# Mutating a nanobody against ribonuclease VapC

The nanobody covered a patch of ribonuclease VapC where helices present largely nonpolar side chains beside a more polar loop and a short strand. All structures here were computed, and every change in binding is a model's prediction, not a measurement.

Target sequence: MILADTSIWIDHFRVTNLAVVRAIRERTLVIHPYVIGELALGSLKSRDQTIARLSRFHHLPKVPHDDILKMIETLSLYGRGLGYVDVHLLASCIATANCKLLTRDRRLRETAEQLGIAV

Starting nanobody: QVQLQESGGGLVQAGGSLRLSCAASGRTFSTYFMGWFRQAPGKEREFVATINHNGGFTYYTDSVKGRFTISRDNAKNTVYLQMNSLKPDDTAVYYCAAMAKLSFPFSKEEAWDYWGQGTQVTVSS

Modelled complex:
């Protein structure tokens, strides 16, 4: 399974992303609820249709906030330029069998590589 | 429900290697994080290593990082701990454990739902 972050989706909406198209075709693309939330804050074309399409992908489970705080300390994720949603994506990807994270954000990708979950 | 049985413990000289196995019985082995703990005489049980469902994520306590490797074979319902460059301080009873739901910190024994009986590893100087 491939989890695409918000940066990948924004890129895909602007210019078709081949990795996203391949993952859709192979039925390996999954989505995180908070990625939908971040995209919903943007200016979406055909808003209702876009949100409905995103919602049809398999959703990864959310990790509770208190566990996210413990994860940050346990894995020393602080001080790396990661956002709170980034850590949620890492957590949900680690918690899911055969899940890799796809991102254009350098810092998130480097962290995912160190954790063994980068595309 | 899963039942865990460790094997492969024994006596080894410092600098040597040993491979521990943990056979899991029961359903859904592939749905668990697997881990290893150890307990030296007179000490509390301490976290050693963990591996997620498919082996993509691994995490080690600092004292074993670079020397120990956790792995799993879901077809055989088995998790392994390859221990290299063993030191006398690695002498302990080693326990296999399974965690159904990802929880932190890994050292918190309450997060681990199932435990094996342990296997003794003794490292002589």
């Amino acid at each position: 399974m491939i989890l695409a972050d918000t940066s990948i989706w924004i890129d895909h909406f602007r210019v078709t992303n081949l990795a996203v198209v391949r993952a859709i075709r192979e039925r390996t693309l999954v989505i995180h609820p908070y990625v939908i939330g971040e995209l919903a804050l943007g200016s979406l074309k055909s808003r209702d249709q876009t949100i409905a399409r995103l919602s049809r992908f398999h959703h990864l489970p959310k990790v509770p906030h208190d566990d996210i705080l413990k994860m940050i300390e346990t894995l020393s994720l602080y001080g790396r330029g990661l956002g709170y949603v980034d850590v949620h994506l890492l957590a949900s990807c680690i918690a899911t069998a055969n899940c890799k994270l796809l991102t254009r954000d350098r810092r998130l990708r480097e962290t995912a590589e160190q954790l063994g979950i980068a595309v | 429900q899963v039942q865990l049985q460790e094997s492969g413990g024994g006596l080894v000289q410092a600098g040597g290697s040993l491979r521990l196995s943990c056979a899991a019985s029961g359903r859904t082995f592939s749905t668990y994080f697997m881990g290893w703990f150890r307990q030296a005489p007179g000490k509390e049980r301490e976290f050693v290593a963990t591996i997620n469902h498919n082996g993509g994520f691994t995490y080690y306590t600092d004292s074993v990082k670079g020397r120990f490797t956790i792995s799993r074979d879901n077809a055989k319902n088995t998790v392994y701990l390859q221990m290299n460059s063993l030191k006398p301080d690695d002498t302990a009873v080693y326990y296999c454990a399974a965690m159904a739901k990802l929880s932190f910190p890994f050292s918190k024994e309450e997060a681990w739902d199932y435990w094996g009986q342990g296997t003794q590893v003794t490292v002589s100087s």

Residues are numbered sequentially along each chain, without an antibody numbering scheme. Initially, the binder's CDR2 lay across target Thr74, Leu75, Ile94 to Asn98 and Leu115. CDR3 covered Lys70 to Leu75 and reached Ala95, while Phe33 of CDR1 met Ile94. Each variant was built on, and compared with, the best design so far, called the incumbent.

## H53W

The predicted outcome of H53W was a loss of binding. In CDR2, His53 had rested against target Ala95 and Ala97. Tryptophan kept Ala97 but exchanged Ala95 for Ile94 and Thr96, and binder Asn54 stopped packing against target Asn98. The larger ring probably crowded its neighbour.

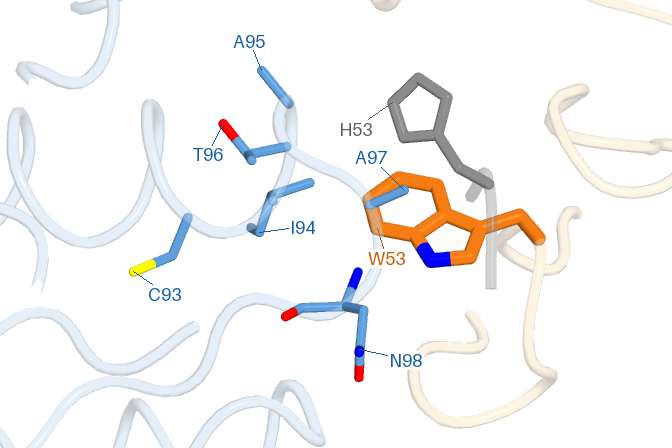
H53W beside target Ile94 to Asn98, with the old side chain gray, the new one orange and target residues blue. Only one of the repeated predictions is pictured each time, with dashes for its possible hydrogen bonds; the discussion ignores those that don't recur across predictions.

## H53L/T58R

With H53L/T58R, recognition of the target was expected to improve. Leu53 retained only the contact with target Ala97, and CDR2 position 58 made no lasting contact as threonine or arginine. Leucine may suit a small nonpolar neighbour better than histidine does, but neither mutation was tested alone. This variant became the incumbent.

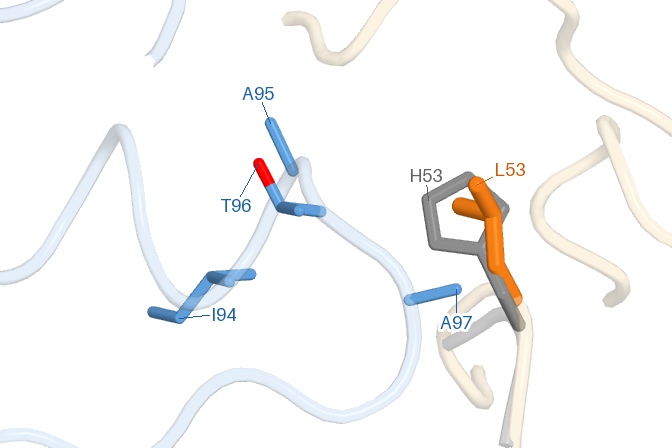
H53L near target Ala95 and Ala97.

## N54P/F106L

N54P/F106L greatly destabilized the modelled complex, leaving no reliable binding arrangement. Binder Asn54 had hydrogen-bonded to the backbone and side chain of target Asn98, and Phe106 in CDR3 had leaned on target Thr74. Proline cannot donate hydrogen bonds and leucine offers less surface, so either could have been responsible.

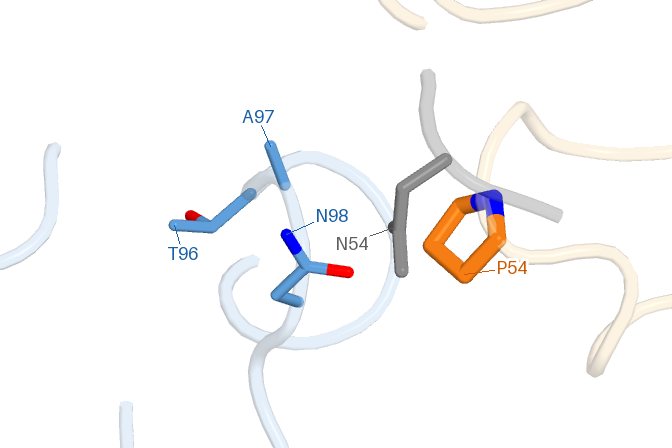
N54P beside target Thr96, Ala97 and Asn98.

## L53Y/G56L

The L53Y/G56L variant was predicted to lose much of its affinity. Tyr53 extended from target Ala97 to Ala95 and Thr96, while Leu56, like the glycine before it, only grazed the region of Leu115 and Gly116. Binder Asn52 lost its hydrogen bond to the target's Ile94 backbone, and Phe33 lost Ala95. The added bulk may have displaced CDR2.

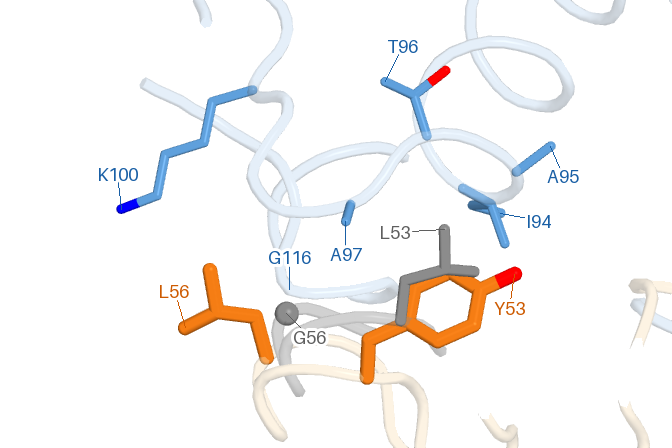
L53Y/G56L near target Ile94 to Ala97, Lys100 and Gly116.

## F33L/G56T

Introducing F33L/G56T sharply lowered predicted affinity, and the binder could not be placed with confidence. Binder Phe33 had covered target Ile94 and Ala95, whereas Gly56 had skimmed Leu115 and Gly116. The pair removed a ring and put a branched side chain into CDR2, with effects this variant could not separate.

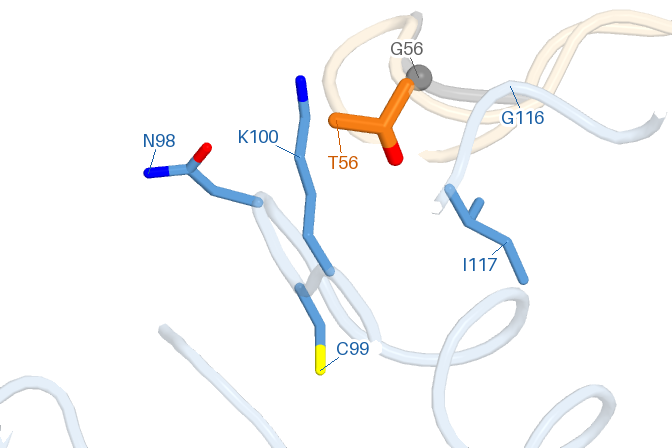
G56T near target Asn98, Lys100 and Gly116.

## L53F/F57I/Y59V

The computed outcome of L53F/F57I/Y59V was a large loss of binding, with no dependable pose. Besides enlarging the residue next to target Ala97, it removed two CDR2 rings. Phe57 had lain against target Ile94 and Leu115, and Tyr59 had touched Leu75 while hydrogen-bonding to the Thr74 backbone. Shorter side chains probably reached these sites poorly, and valine lacks the hydroxyl.

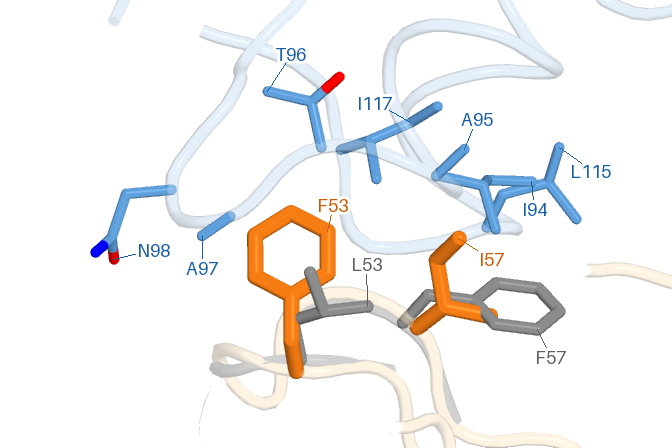
F57I and L53F, laid onto the earlier design's pose, near target Ile94, Ala97 and Leu115.

## L102Y/F104M

With L102Y/F104M, modelled recognition deteriorated severely, and no convincing complex emerged. In CDR3, Leu102 had nestled against target Ile94 and Ala95, and Phe104 had spanned Lys70, Met71, Thr74 and Leu75. Tyrosine may have been too large for the first site, or flexible methionine a poor substitute for a flat ring in the second.

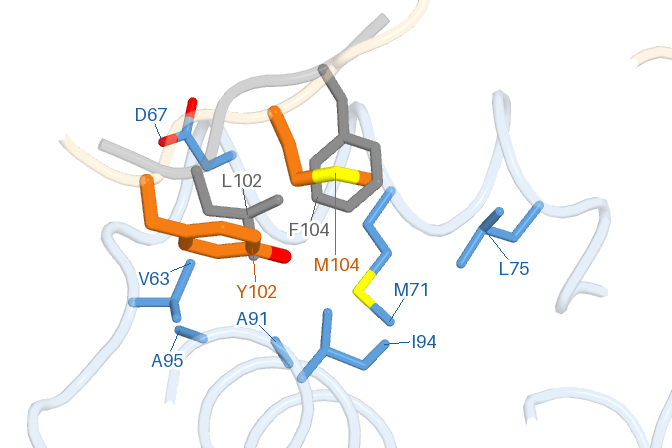
F104M and L102Y among target Met71, Leu75, Ile94 and Ala95.

## F33W/Y59N/K101W

F33W/Y59N/K101W strongly destabilized the predicted complex, whose arrangement became uncertain. It enlarged the ring over target Ile94 and Ala95, shortened the residue reaching Thr74 and Leu75, and added bulk at CDR3 position 101, which had made no consistent contact. No single mutation could be blamed.

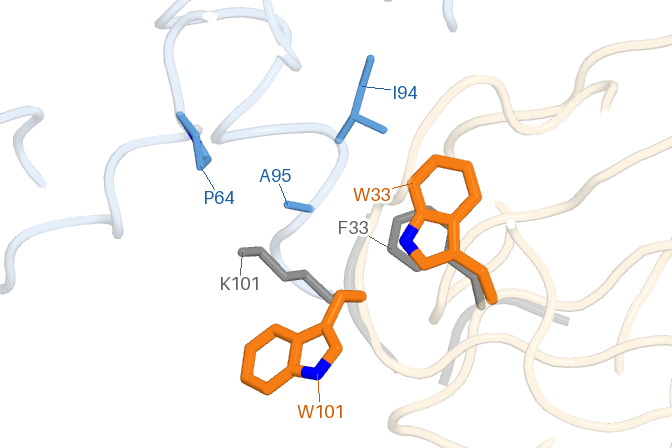
F33W and K101W near target Pro64, Ile94 and Ala95.

## F33H/F106P

The F33H/F106P variant was expected to bind far more weakly. His33 kept target Ala95 but lost Ile94, and Pro106 merely brushed Thr74, against which phenylalanine had rested. Both mutations reduced nonpolar contact, and proline may also have reshaped CDR3.

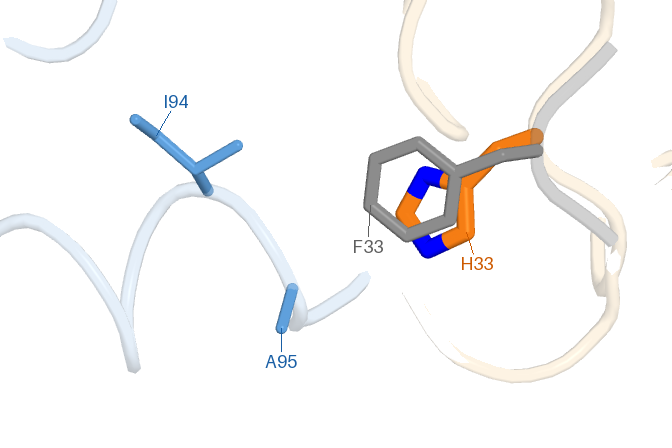
F33H beside target Ile94 and Ala95.

## P105I

Introducing P105I lowered computed affinity. Pro105 in CDR3 had scarcely reached target Thr74, whereas isoleucine settled against Lys70. Binder Phe104 gained contacts with target Ala91 and Ile94 and a backbone hydrogen bond to Thr74, but stopped packing against Thr74 and Leu75. Proline's rigidity had probably helped position that ring.

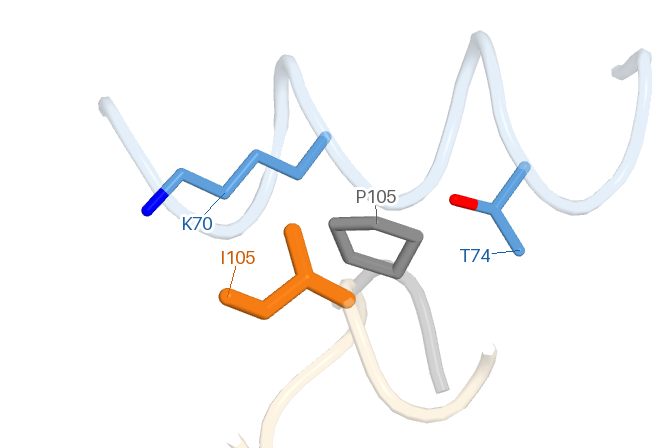
P105I near target Lys70 and Thr74.

## N52E/F104L

The modelled outcome of N52E/F104L was a steep loss of binding, without a trustworthy pose. Binder Asn52 had hydrogen-bonded to the target's Ile94 backbone, and glutamate is longer, charged and normally unable to donate such a bond. Leucine also offered less surface than Phe104 to the helix bearing target Met71 and Leu75. Either change could have sufficed.

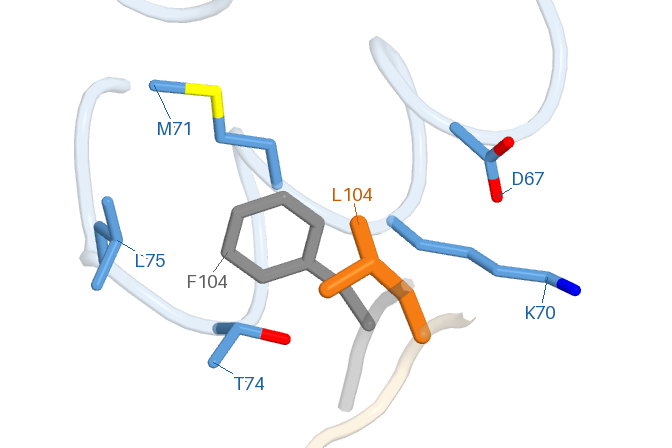
F104L, laid onto the earlier design's pose, against target Lys70, Met71, Thr74 and Leu75.

## N54D

With N54D, recognition was predicted to improve. Asp54 kept the contacts with target Ala97 and Asn98 and the hydrogen bond to the Asn98 backbone, but lost the bond to its side chain. These contacts did not explain the gain, although attraction to nearby target Lys100 may have contributed. N54D joined H53L/T58R in the incumbent.

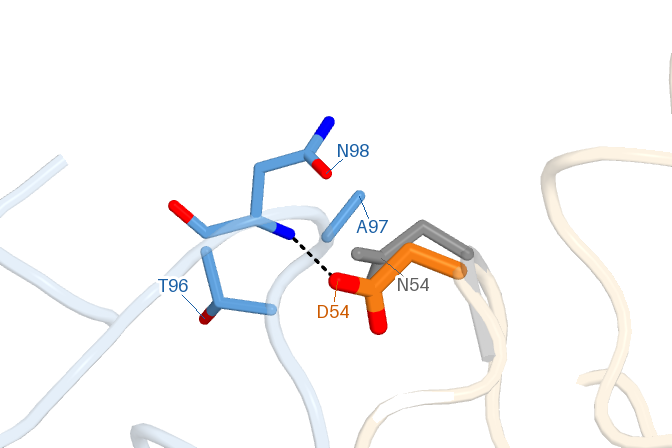
N54D beside target Thr96, Ala97 and Asn98.

## N52V

N52V severely destabilized the computed complex, and no pose could be assigned reliably. Valine's side chain cannot replace the hydrogen bond from binder Asn52 to the target's Ile94 backbone. Because this mutation stood alone, it suggested that the bond helped anchor CDR2.

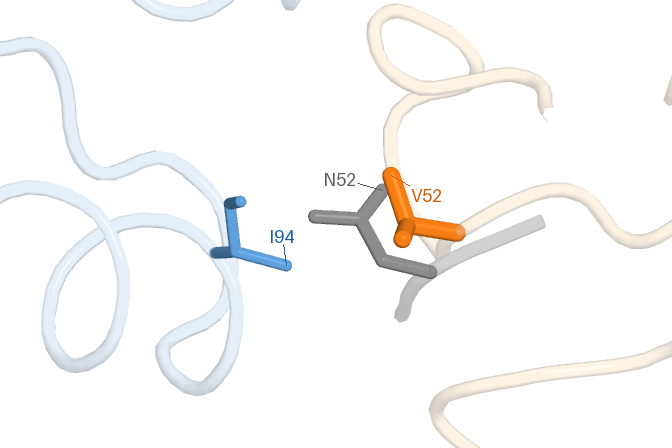
N52V next to target Ile94.

## F33L

The F33L variant roughly kept the incumbent's predicted affinity and was not adopted. Leu33 only grazed target Ile94 and lost Ala95. Perhaps in compensation, binder Leu53 reached target Ala95, Leu102 reached Ala91, and Asp54 formed a salt bridge with Lys100. This tolerance made G56T the likelier cause of the earlier F33L/G56T loss.

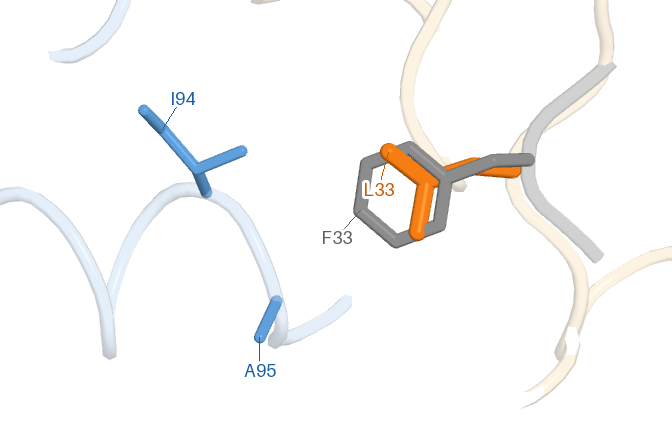
F33L beside target Ile94 and Ala95.

## F33L/K108T/A111L

Introducing F33L/K108T/A111L raised modelled affinity. None of the new side chains held a persistent target contact, although binder Leu53 gained target Ala95 and Tyr59 stopped packing against Thr74. In CDR3, Lys108 had lain near target Lys70, so threonine plausibly relieved repulsion between positive charges. F33L alone had been neutral, but the shares of K108T and A111L remained unresolved. All three entered the incumbent.

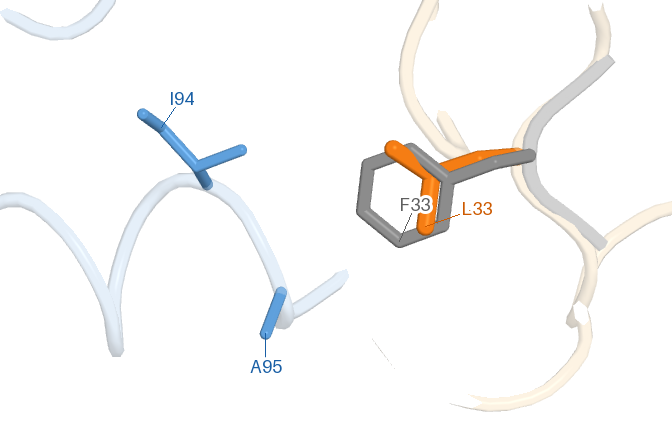
F33L, from the triple variant, near target Ile94 and Ala95.

## P105N

The expected outcome of P105N was a loss of binding. Binder Pro105 had brushed target Lys70 and Thr74, and asparagine brushed only Lys70. As with P105I, binder Phe104 gained target Ala91 and a backbone hydrogen bond to Thr74 but ceased packing against Thr74. Similar shifts from such different substitutes suggested that proline mattered for loop shape.

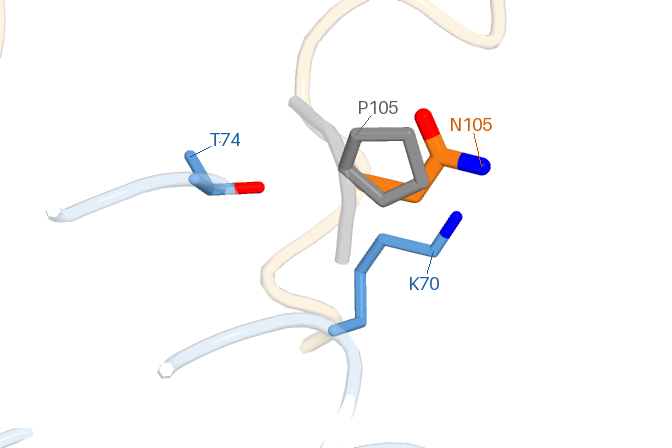
P105N near target Lys70 and Thr74.

## Y59N/S103D

With Y59N/S103D, predicted recognition deteriorated drastically, leaving the binder's placement in doubt. Asparagine was probably too short to reproduce Tyr59's contacts with target Leu75 and the Thr74 backbone. In CDR3, Ser103 had lightly touched target Asp67, so aspartate there risked repulsion. The effects could not be separated.

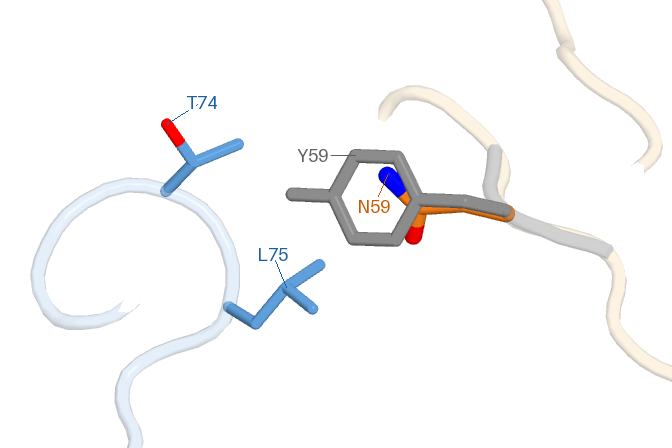
Y59N, laid onto the earlier design's pose, near target Thr74 and Leu75.

## G56D

G56D greatly destabilized the modelled complex, which had no well-defined pose. Binder Gly56 had only skimmed target Lys100, Leu115 and Gly116. Variants carrying leucine, threonine or aspartate here all fared much worse, suggesting that the loop needed glycine's small size or backbone freedom more than a charge partner for Lys100.

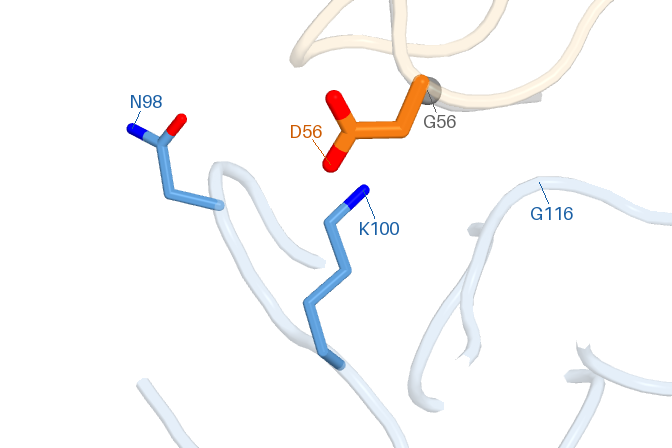
G56D, laid onto the earlier design's pose, near target Asn98, Lys100 and Gly116.

## The final design

The best design carried F33L/H53L/N54D/T58R/K108T/A111L. It was predicted to bind far better than the starting nanobody, through a confidently modelled interface.

Final nanobody: QVQLQESGGGLVQAGGSLRLSCAASGRTFSTYLMGWFRQAPGKEREFVATINLDGGFRYYTDSVKGRFTISRDNAKNTVYLQMNSLKPDDTAVYYCAAMAKLSFPFSTEELWDYWGQGTQVTVSS

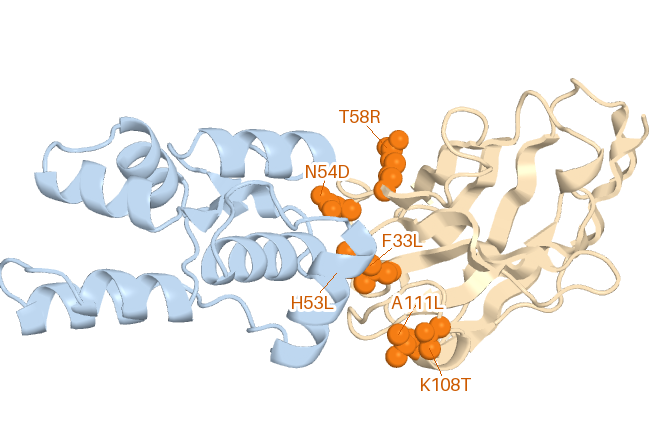
The final complex, with the target pale blue, the binder pale orange and side chains that differ from the start as orange spheres.

## What the target wants from a binder

The predictions favored nonpolar cover for the helices: binder Phe104 across target Lys70, Met71, Thr74 and Leu75, Phe106 on Thr74, Phe57 among Leu75, Ile94 and Leu115, and Leu102 against Ile94 and Ala95. These residues were changed only in combinations, so their individual importance remained inferred.

The preferred polar groups met the target's backbone: binder Asn52 at Ile94, Asp54 at Asn98, and Tyr59 at Thr74, with its ring against Leu75. Leucine suited binder position 53 beside target Ala95 and Ala97, while position 33 accepted phenylalanine or leucine.

The models argued against large aromatics at binder position 53 and against replacing Gly56 or Pro105, which seemed to shape their loops despite little contact. More tentatively, they favored avoiding like charges near target Lys70 and Asp67.